# Fitting a minibinder to a DinB family protein

A surface that mixes charged groups with aromatic rings asks two things of a binder. It must cover the rings with side chains of suitable shape, and it must offer partners to the polar groups it shields from water. The target here, a DinB family protein from the Terrabacteria group, has such a surface, with arginines and lysines lying among acids, histidines and other aromatic residues.

Target sequence: MTESRVVIETVQNTSFASALDWPGWSRSGKSEAAAIEALLAYAERYRPVIRLAGLADDLSDTVDVIDHQPGNSTTSFGAPDIVHAAEFEPMSHEECERQLSLLQASWRYFDEVAATVTPEMRKGPRGGGRDRDGIIDHVVNADRNYARKIGVRRPPFSPFDADAVRVHHEAVFAAIPNVRDGSLLTEKGWPVRYAIRRMAWHVLDHAWEMRDKSLA

Starting design, a helical minibinder of 69 residues: GLSEEEEDVLIDMLDLYPEQLVDMLVATGFFDRREARQISDAVYDFDFPRWARLFRKFANPEEFLASLQ

Here is the predicted structure of the unmutated complex.
């Protein structure tokens, strides 16, 4: 049974833990221990993504923390912002296909959740928050902006145009194998392992938000 | 359009939930809470021309990105 490789970024009161080999399986906490506890508690929420990817459910409850980095202001608000050294390592063809299958499964899981939740979402005490379509709009636009960090720049498109979204995802998939050696397409770009992790995290975090806030 | 540095700022803003973004913007010191809410609304409405007008009024993207480090 292979241990789950985890990378940690930390500021004073916040740690963000990410599973390197399971992009999108990541959680924050008020300490490293709390972030890992939250990560493990979310294993059950991540398993449907593994099944959609057609992969064996080899998630390990044993964590191997392979890197610690200082976080930044974004980290303090519970979001990842640090590229870890391991994310510059090349991917074999097989590993790249595996990572891409998990990314595709993350997008599919989001779509499946969006199709099952109520259009109206539970709001906070001040009436704040977004309904389903606002969350979809946010996630698709963020994904388009993340894609620029790996050299994918497409004209704006409606988040509710399923064909345009599909074409965008195809462009992302076409770009990733070309940089599986970990090289940057631009000086300020992201290495591909980080890009995959960042896209999967964001789409899954909001998929879980929609499930949690659905009125039925 | 937006500069490459402004696009990077947008990525950092899109990472956060709306109220977290407001809190982060206030914490940088570049914006008060009213201004931060307007920026958050522009981000989540995808009104990037309005976002750019609001952001450029009070911040330089290189200085803003440095403040997050």
């Amino acid at each position: 049974m292979t241990e789950s490789r985890v990378v940690i970024e930390t500021v004073q009161n916040t740690s963000f833990a990410s599973a390197l080999d399971w992009p999108g399986w990541s959680r924050s906490g008020k300490s490293e221990a709390a972030a890992i506890e939250a990560l493990l508690a979310y294993a059950e929420r991540y398993r449907p993504v593994i099944r959609l990817a057609g992969l064996a459910d080899d998630l390990s409850d044993t964590v191997d923390v392979i890197d610690h980095q200082p976080g930044n202001s974004t980290t303090s608000f519970g979001a990842p912002d640090i590229v870890h050294a391991a994310e510059f390592e090349p991917m074999s063809h097989e590993e790249c296909e595996r990572q891409l299958s998990l990314l595709q499964a993350s997008w599919r899981y989001f779509d499946e959740v969006a199709a099952t939740v109520t259009p109206e979402m539970r709001k906070g005490p001040r009436g704040g928050g977004r309904d389903r379509d606002g969350i979809i709009d946010h996630v698709v636009n963020a994904d388009r902006n993340y894609a620029r960090k790996i050299g994918v720049r497409r004209p704006p498109f409606s988040p509710f145009d399923a064909d345009a979204v599909r074409v965008h995802h195809e462009a992302v998939f076409a770009a990733i194998p070309n940089v599986r050696d970990g090289s940057l397409l631009t000086e300020k770009g992201w290495p591909v392992r980080y890009a995959i992790r960042r896209m999967a995290w964001h789409v899954l975090d909001h998929a879980w938000e929609m499930r949690d806030k659905s009125l039925a | 359009g937006l500069s490459e540095e402004e696009e990077d700022v947008l990525i950092d803003m899109l990472d956060l939930y709306p109220e977290q973004l407001v809190d982060m913007l206030v914490a940088t010191g570049f914006f008060d809470r009213r201004e931060a809410r307007q920026i958050s609304d522009a981000v989540y409405d995808f009104d990037f021309p309005r976002w750019a007008r609001l952001f450029r009024k009070f911040a330089n993207p290189e200085e803003f990105l440095a403040s997050l480090q």

Nothing here is measured: all structures and outcomes come from computational prediction. Each trial makes one swap in the working design, meaning the best variant so far, and is judged against it.

## Helix 2 and the target's loops

Binder Asp23, in helix 2, rests against target Phe77. What does D23P do?

Predicted affinity is lower. The variant has no reliable placement on the target, so the proline's contacts are unknown. Proline lacks the backbone NH that a helix uses for hydrogen bonding, and it may distort this stretch beside Phe77.

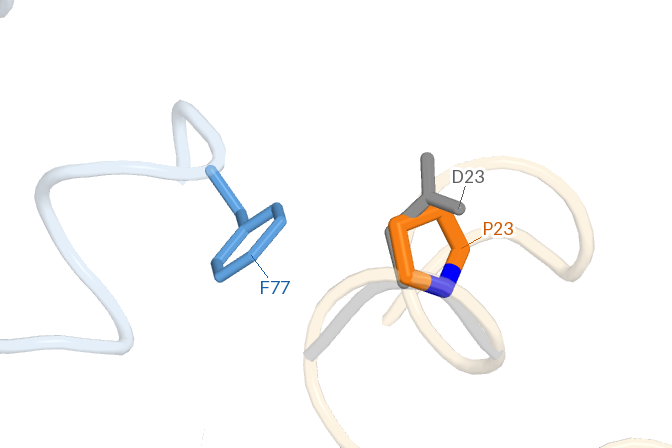
D23P near target Phe77, overlaid on the earlier pose, with the old side chain gray, the new one orange and target residues blue. In every panel, a dashed line is a polar contact in that particular model; the description keeps to bonds found in a majority of the models.

Binder Pro18, at the start of the same helix, only grazes target Arg130. How does P18W fare?

This swap lowers predicted affinity and leaves the binding arrangement uncertain. Tryptophan can stack on arginine, but it may find no room here. Proline also suits the first turn of a helix, so its rigidity may be missed.

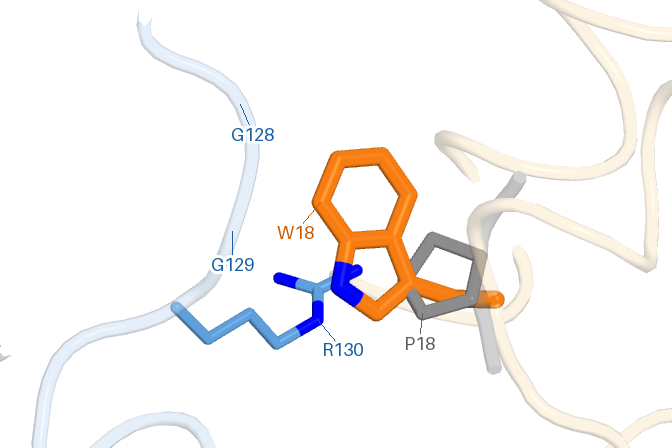
P18W overlaid on the earlier pose, with target Gly128, Gly129 and Arg130.

## Helix 1 and a pair of arginines

What follows when E7V replaces an acid in the binder's first helix with a small hydrophobic residue?

The result is lower predicted affinity, so the starting sequence remains the working design. Glu7 lies against target Arg148 and forms salt bridges with both Arg148 and Arg153. Valine can make neither bridge and is less suited to a helix, which may be why no dependable complex emerges.

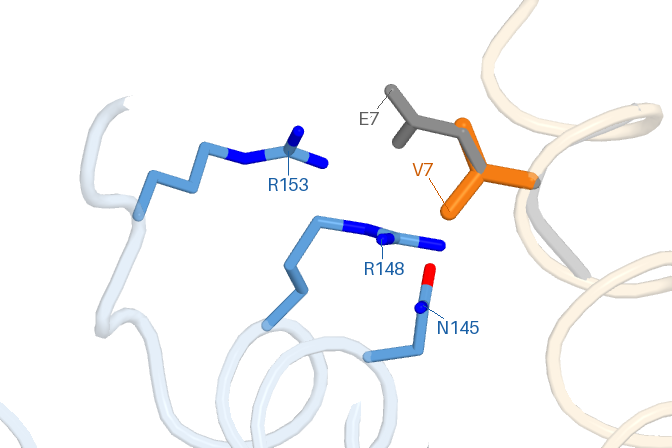
E7V overlaid on the earlier pose, with target Asn145, Arg148 and Arg153.

## Around target His138

Binder Phe46 sits in a loop, its ring against target Asp137, His138 and Asn141. What is the effect of F46G?

Predicted affinity is much higher, and the swap joins the working design. Gly46 hardly reaches Asn141, but contacts appear elsewhere. Binder Glu19 now lies against target Gly128 and hydrogen-bonds to its backbone, while binder Asp23 gains a salt bridge to target Arg126. Glycine may relax the loop and let the binder settle differently, suggesting that a side chain can touch the target and still be a burden.

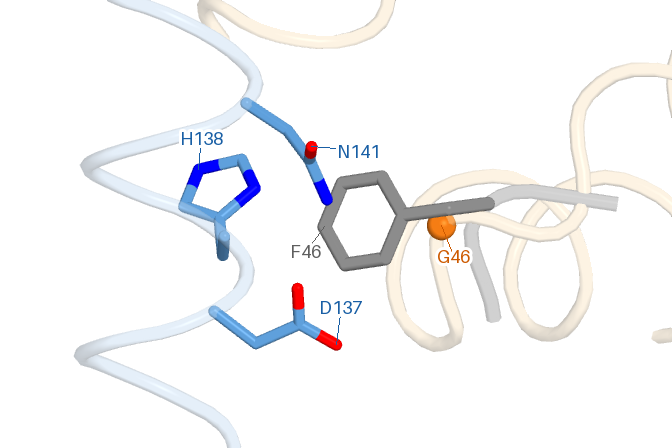
F46G with target Asp137, His138 and Asn141.

Nearby in helix 3, binder Tyr44 leans on target Arg130 and His138. Does Y44W make a difference?

It gives higher predicted affinity and is carried forward alongside Gly46. Trp44 keeps both contacts and also reaches target His206. The broader indole ring probably covers more of this patch, whose flat arginine and histidine groups make good partners for an aromatic face.

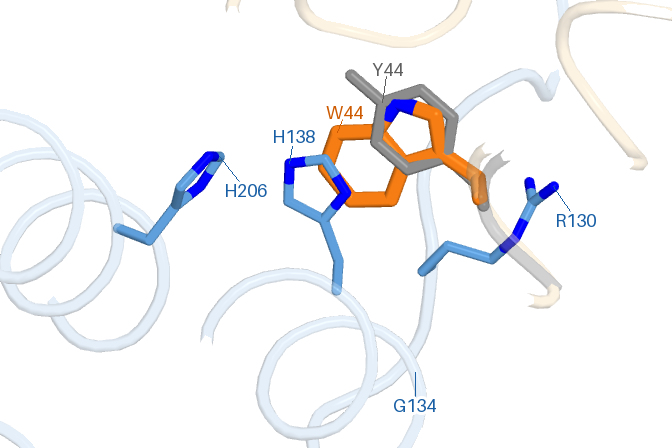
Y44W with target Arg130, Gly134, His138 and His206.

## Polar contacts of helix 1 and the loop after helix 3

Binder Glu5, in helix 1, pairs with target Lys188. What happens with E5M?

Predicted affinity is far lower, and the binder cannot be placed with confidence. Methionine has roughly the reach of glutamate but no charge, so losing the salt bridge is the likely cause.

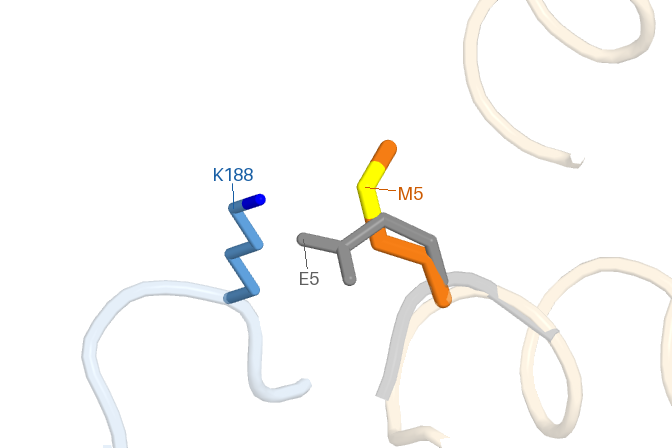
E5M overlaid on the earlier pose, with target Lys188.

How does the binder's loop respond when G46N gives it a polar side chain?

Predicted affinity is essentially unchanged, and Gly46 stays. Where glycine only brushes target Asp137 and Asn141, asparagine hydrogen-bonds to both, including the backbone of Asp137, and rests against Asn141. These bonds may simply repay the cost of taking polar groups out of water.

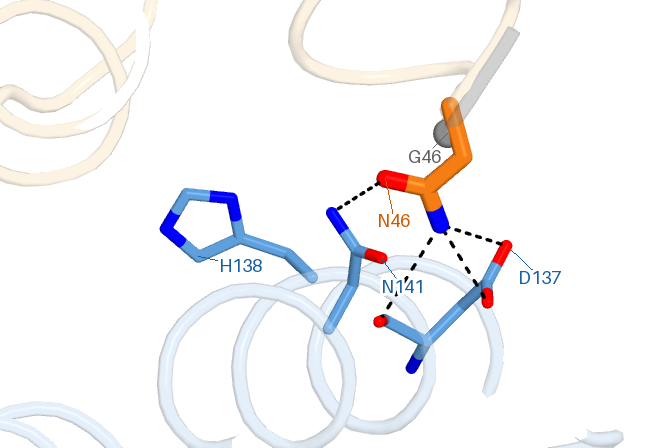
G46N with target Asp137, His138 and Asn141.

Binder Asp15, in helix 1, lies near both target Asp81 and target Arg198. What comes of reversing its charge with D15R?

The reversal makes predicted affinity much lower, with no trustworthy bound structure. Despite the like charge of Asp81, the aspartate forms a salt bridge with Arg198, hydrogen-bonds to target Tyr146 and touches target Trp201. Arginine probably disrupts this network by bringing bulk and a positive charge next to Arg198.

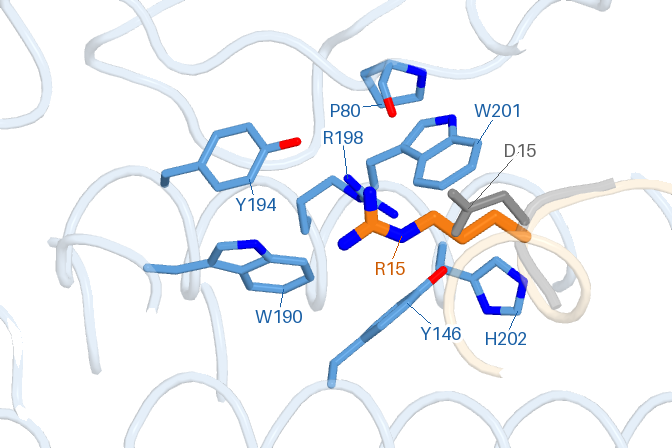
D15R overlaid on the earlier pose, with target Tyr146, Arg198, Trp201 and their neighbors.

Threonine is polar and close to asparagine in size. Where does G46T leave the binder?

Its predicted affinity is far lower. Glycine's light contacts with target Asp137 and Asn141 cannot explain this, and threonine's cannot be reliably assigned. One reading fits all four residues tried here: the loop may need a backbone turn that glycine and asparagine adopt readily, but that phenylalanine and the branched threonine resist.

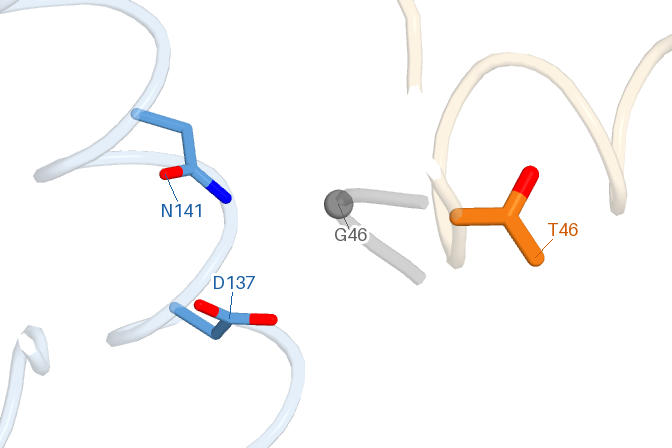
G46T overlaid on the earlier pose, with target Asp137 and Asn141.

## The target's histidine-bearing helices

Binder Tyr17 lies in the loop between helices 1 and 2. What does Y17N change?

Much lower predicted affinity follows. Tyrosine hydrogen-bonds to target Asp205 and spreads across Asp205, His206 and Glu209. The variant's placement is uncertain, but asparagine is probably too short to keep that bond, and it has no ring to supply the packing.

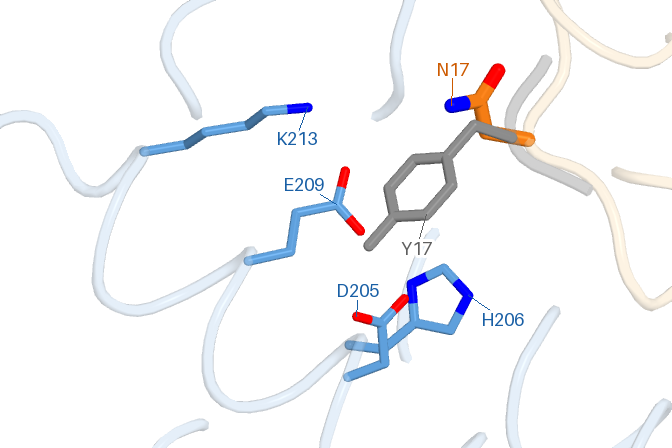
Y17N with target Asp205, His206, Glu209 and Lys213.

Near the end of helix 1, how does the binder take to L14R?

Predicted affinity drops to a far lower level, and the model finds no convincing complex. Leu14 nestles against target His138, Ala142 and Asn145, while its backbone hydrogen-bonds to target His138 and His202. A long, charged side chain probably fits this niche poorly and could pull the backbone from its partners.

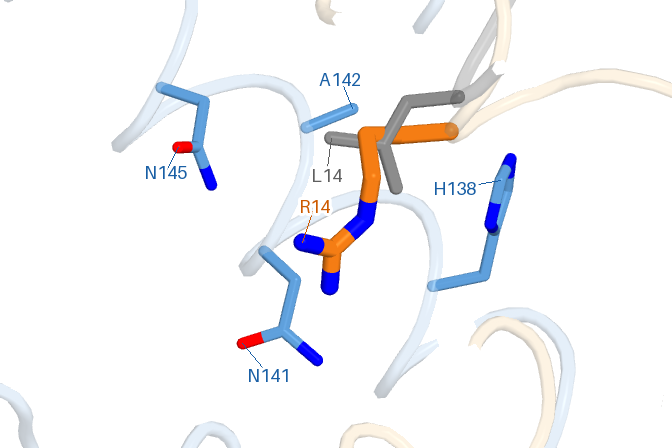
L14R overlaid on the earlier pose, with target His138, Asn141, Ala142 and Asn145.

## Around target Phe77 and Asp81

What if D23F puts an aromatic ring on binder helix 2, next to target Phe77?

Predicted affinity is much lower. In the working design, Asp23 both touches Phe77 and pairs with target Arg126. Phenylalanine gives up the salt bridge, and no reliable structure shows ring stacking in return. Together with the proline result, this suggests that a small acid suits the position.

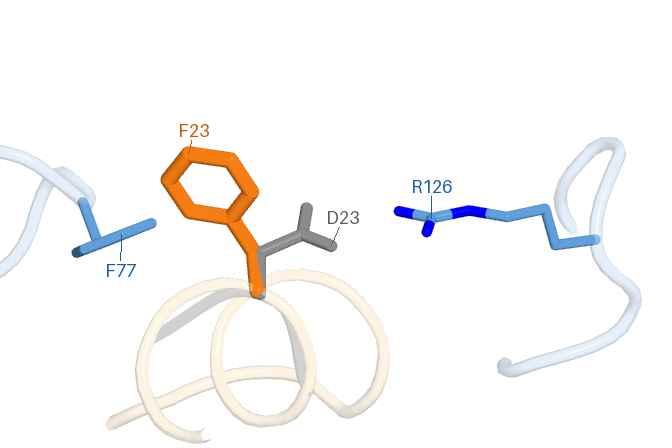
D23F overlaid on the earlier pose, with target Phe77 and Arg126.

Binder Asp12, in helix 1, sits close to the like charge of target Asp81. Does lengthening it with D12E matter?

It does: predicted affinity is far lower, and the binding geometry becomes doubtful. The contacts do not explain so large an effect, though the extra methylene might push the two acids closer.

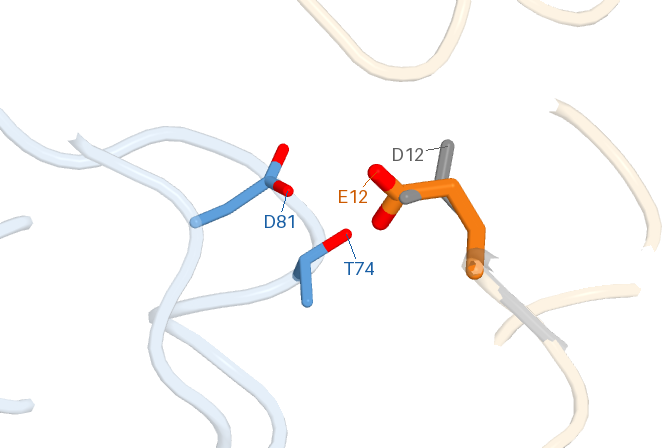
D12E overlaid on the earlier pose, with target Thr74 and Asp81.

Binder Leu16, in the loop after helix 1, also meets target Phe77. What is the outcome of L16Q?

The variant has much lower predicted affinity and no well-defined position on the target. Leucine offers the ring a nonpolar surface. Glutamine is similar in size, but its amide would probably lose water there without gaining a hydrogen-bond partner.

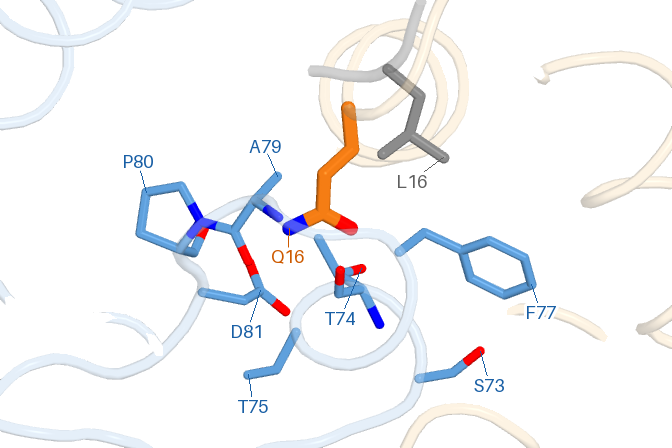
L16Q overlaid on the earlier pose, with target Phe77 and neighbors including Ala79, Pro80 and Asp81.

## Helix 3 and target Arg130

Binder Ser40, in helix 3, makes only glancing contact with target Arg130. What does S40M bring?

It brings far lower predicted affinity, with no clear bound arrangement. Serine's slight contact offers little explanation. Methionine might crowd Arg130, against which binder Trp44 also rests.

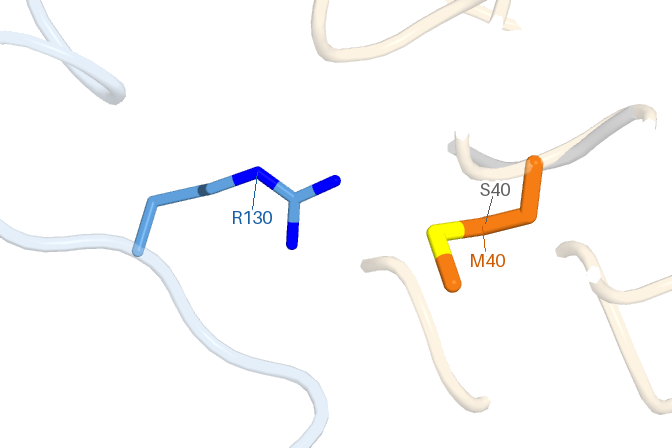
S40M overlaid on the earlier pose, with target Arg130.

## The whole interface

The best design carries F46G and Y44W. Its interface is confidently modelled, and its predicted affinity is much higher than that of the start.

Final sequence: GLSEEEEDVLIDMLDLYPEQLVDMLVATGFFDRREARQISDAVWDGDFPRWARLFRKFANPEEFLASLQ

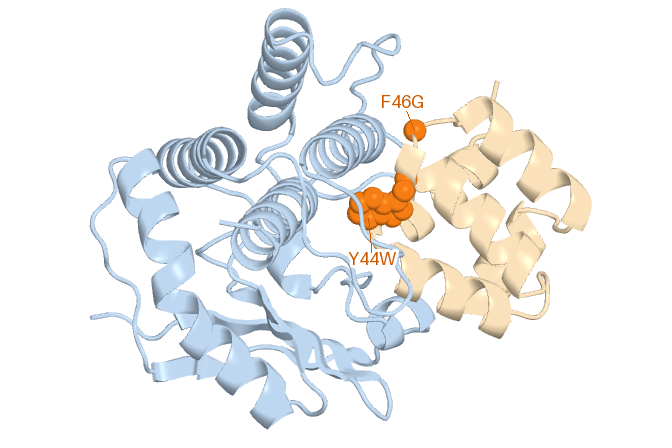
The final complex, target pale blue and binder pale orange, with orange spheres marking the swaps F46G and Y44W.

The predictions favor a binder that meets this target's positive charges with acids: Glu5 for target Lys188, Glu7 for Arg148 and Arg153, Asp15 for Arg198, and Asp23 for Arg126. Binder Asp8, Glu19, Asp41 and Asp45 also form modelled salt bridges, although no trial tests them.

For packing, they favor leucine at binder positions 14 and 16, against target Ala142 and Phe77 respectively. Large aromatics suit the histidine-rich patch, with binder Tyr17 reaching target Asp205 and His206, and binder Trp44 spanning target Arg130, His138 and His206. Binder position 46 does best with glycine or asparagine.

The predictions disfavor removing or reversing the binder's paired acids, making its two leucines polar, shrinking Tyr17 to asparagine, or placing phenylalanine or threonine at position 46. They also favor leaving Asp12, Pro18 and Ser40 compact, since the larger residue tried at each lowers predicted affinity.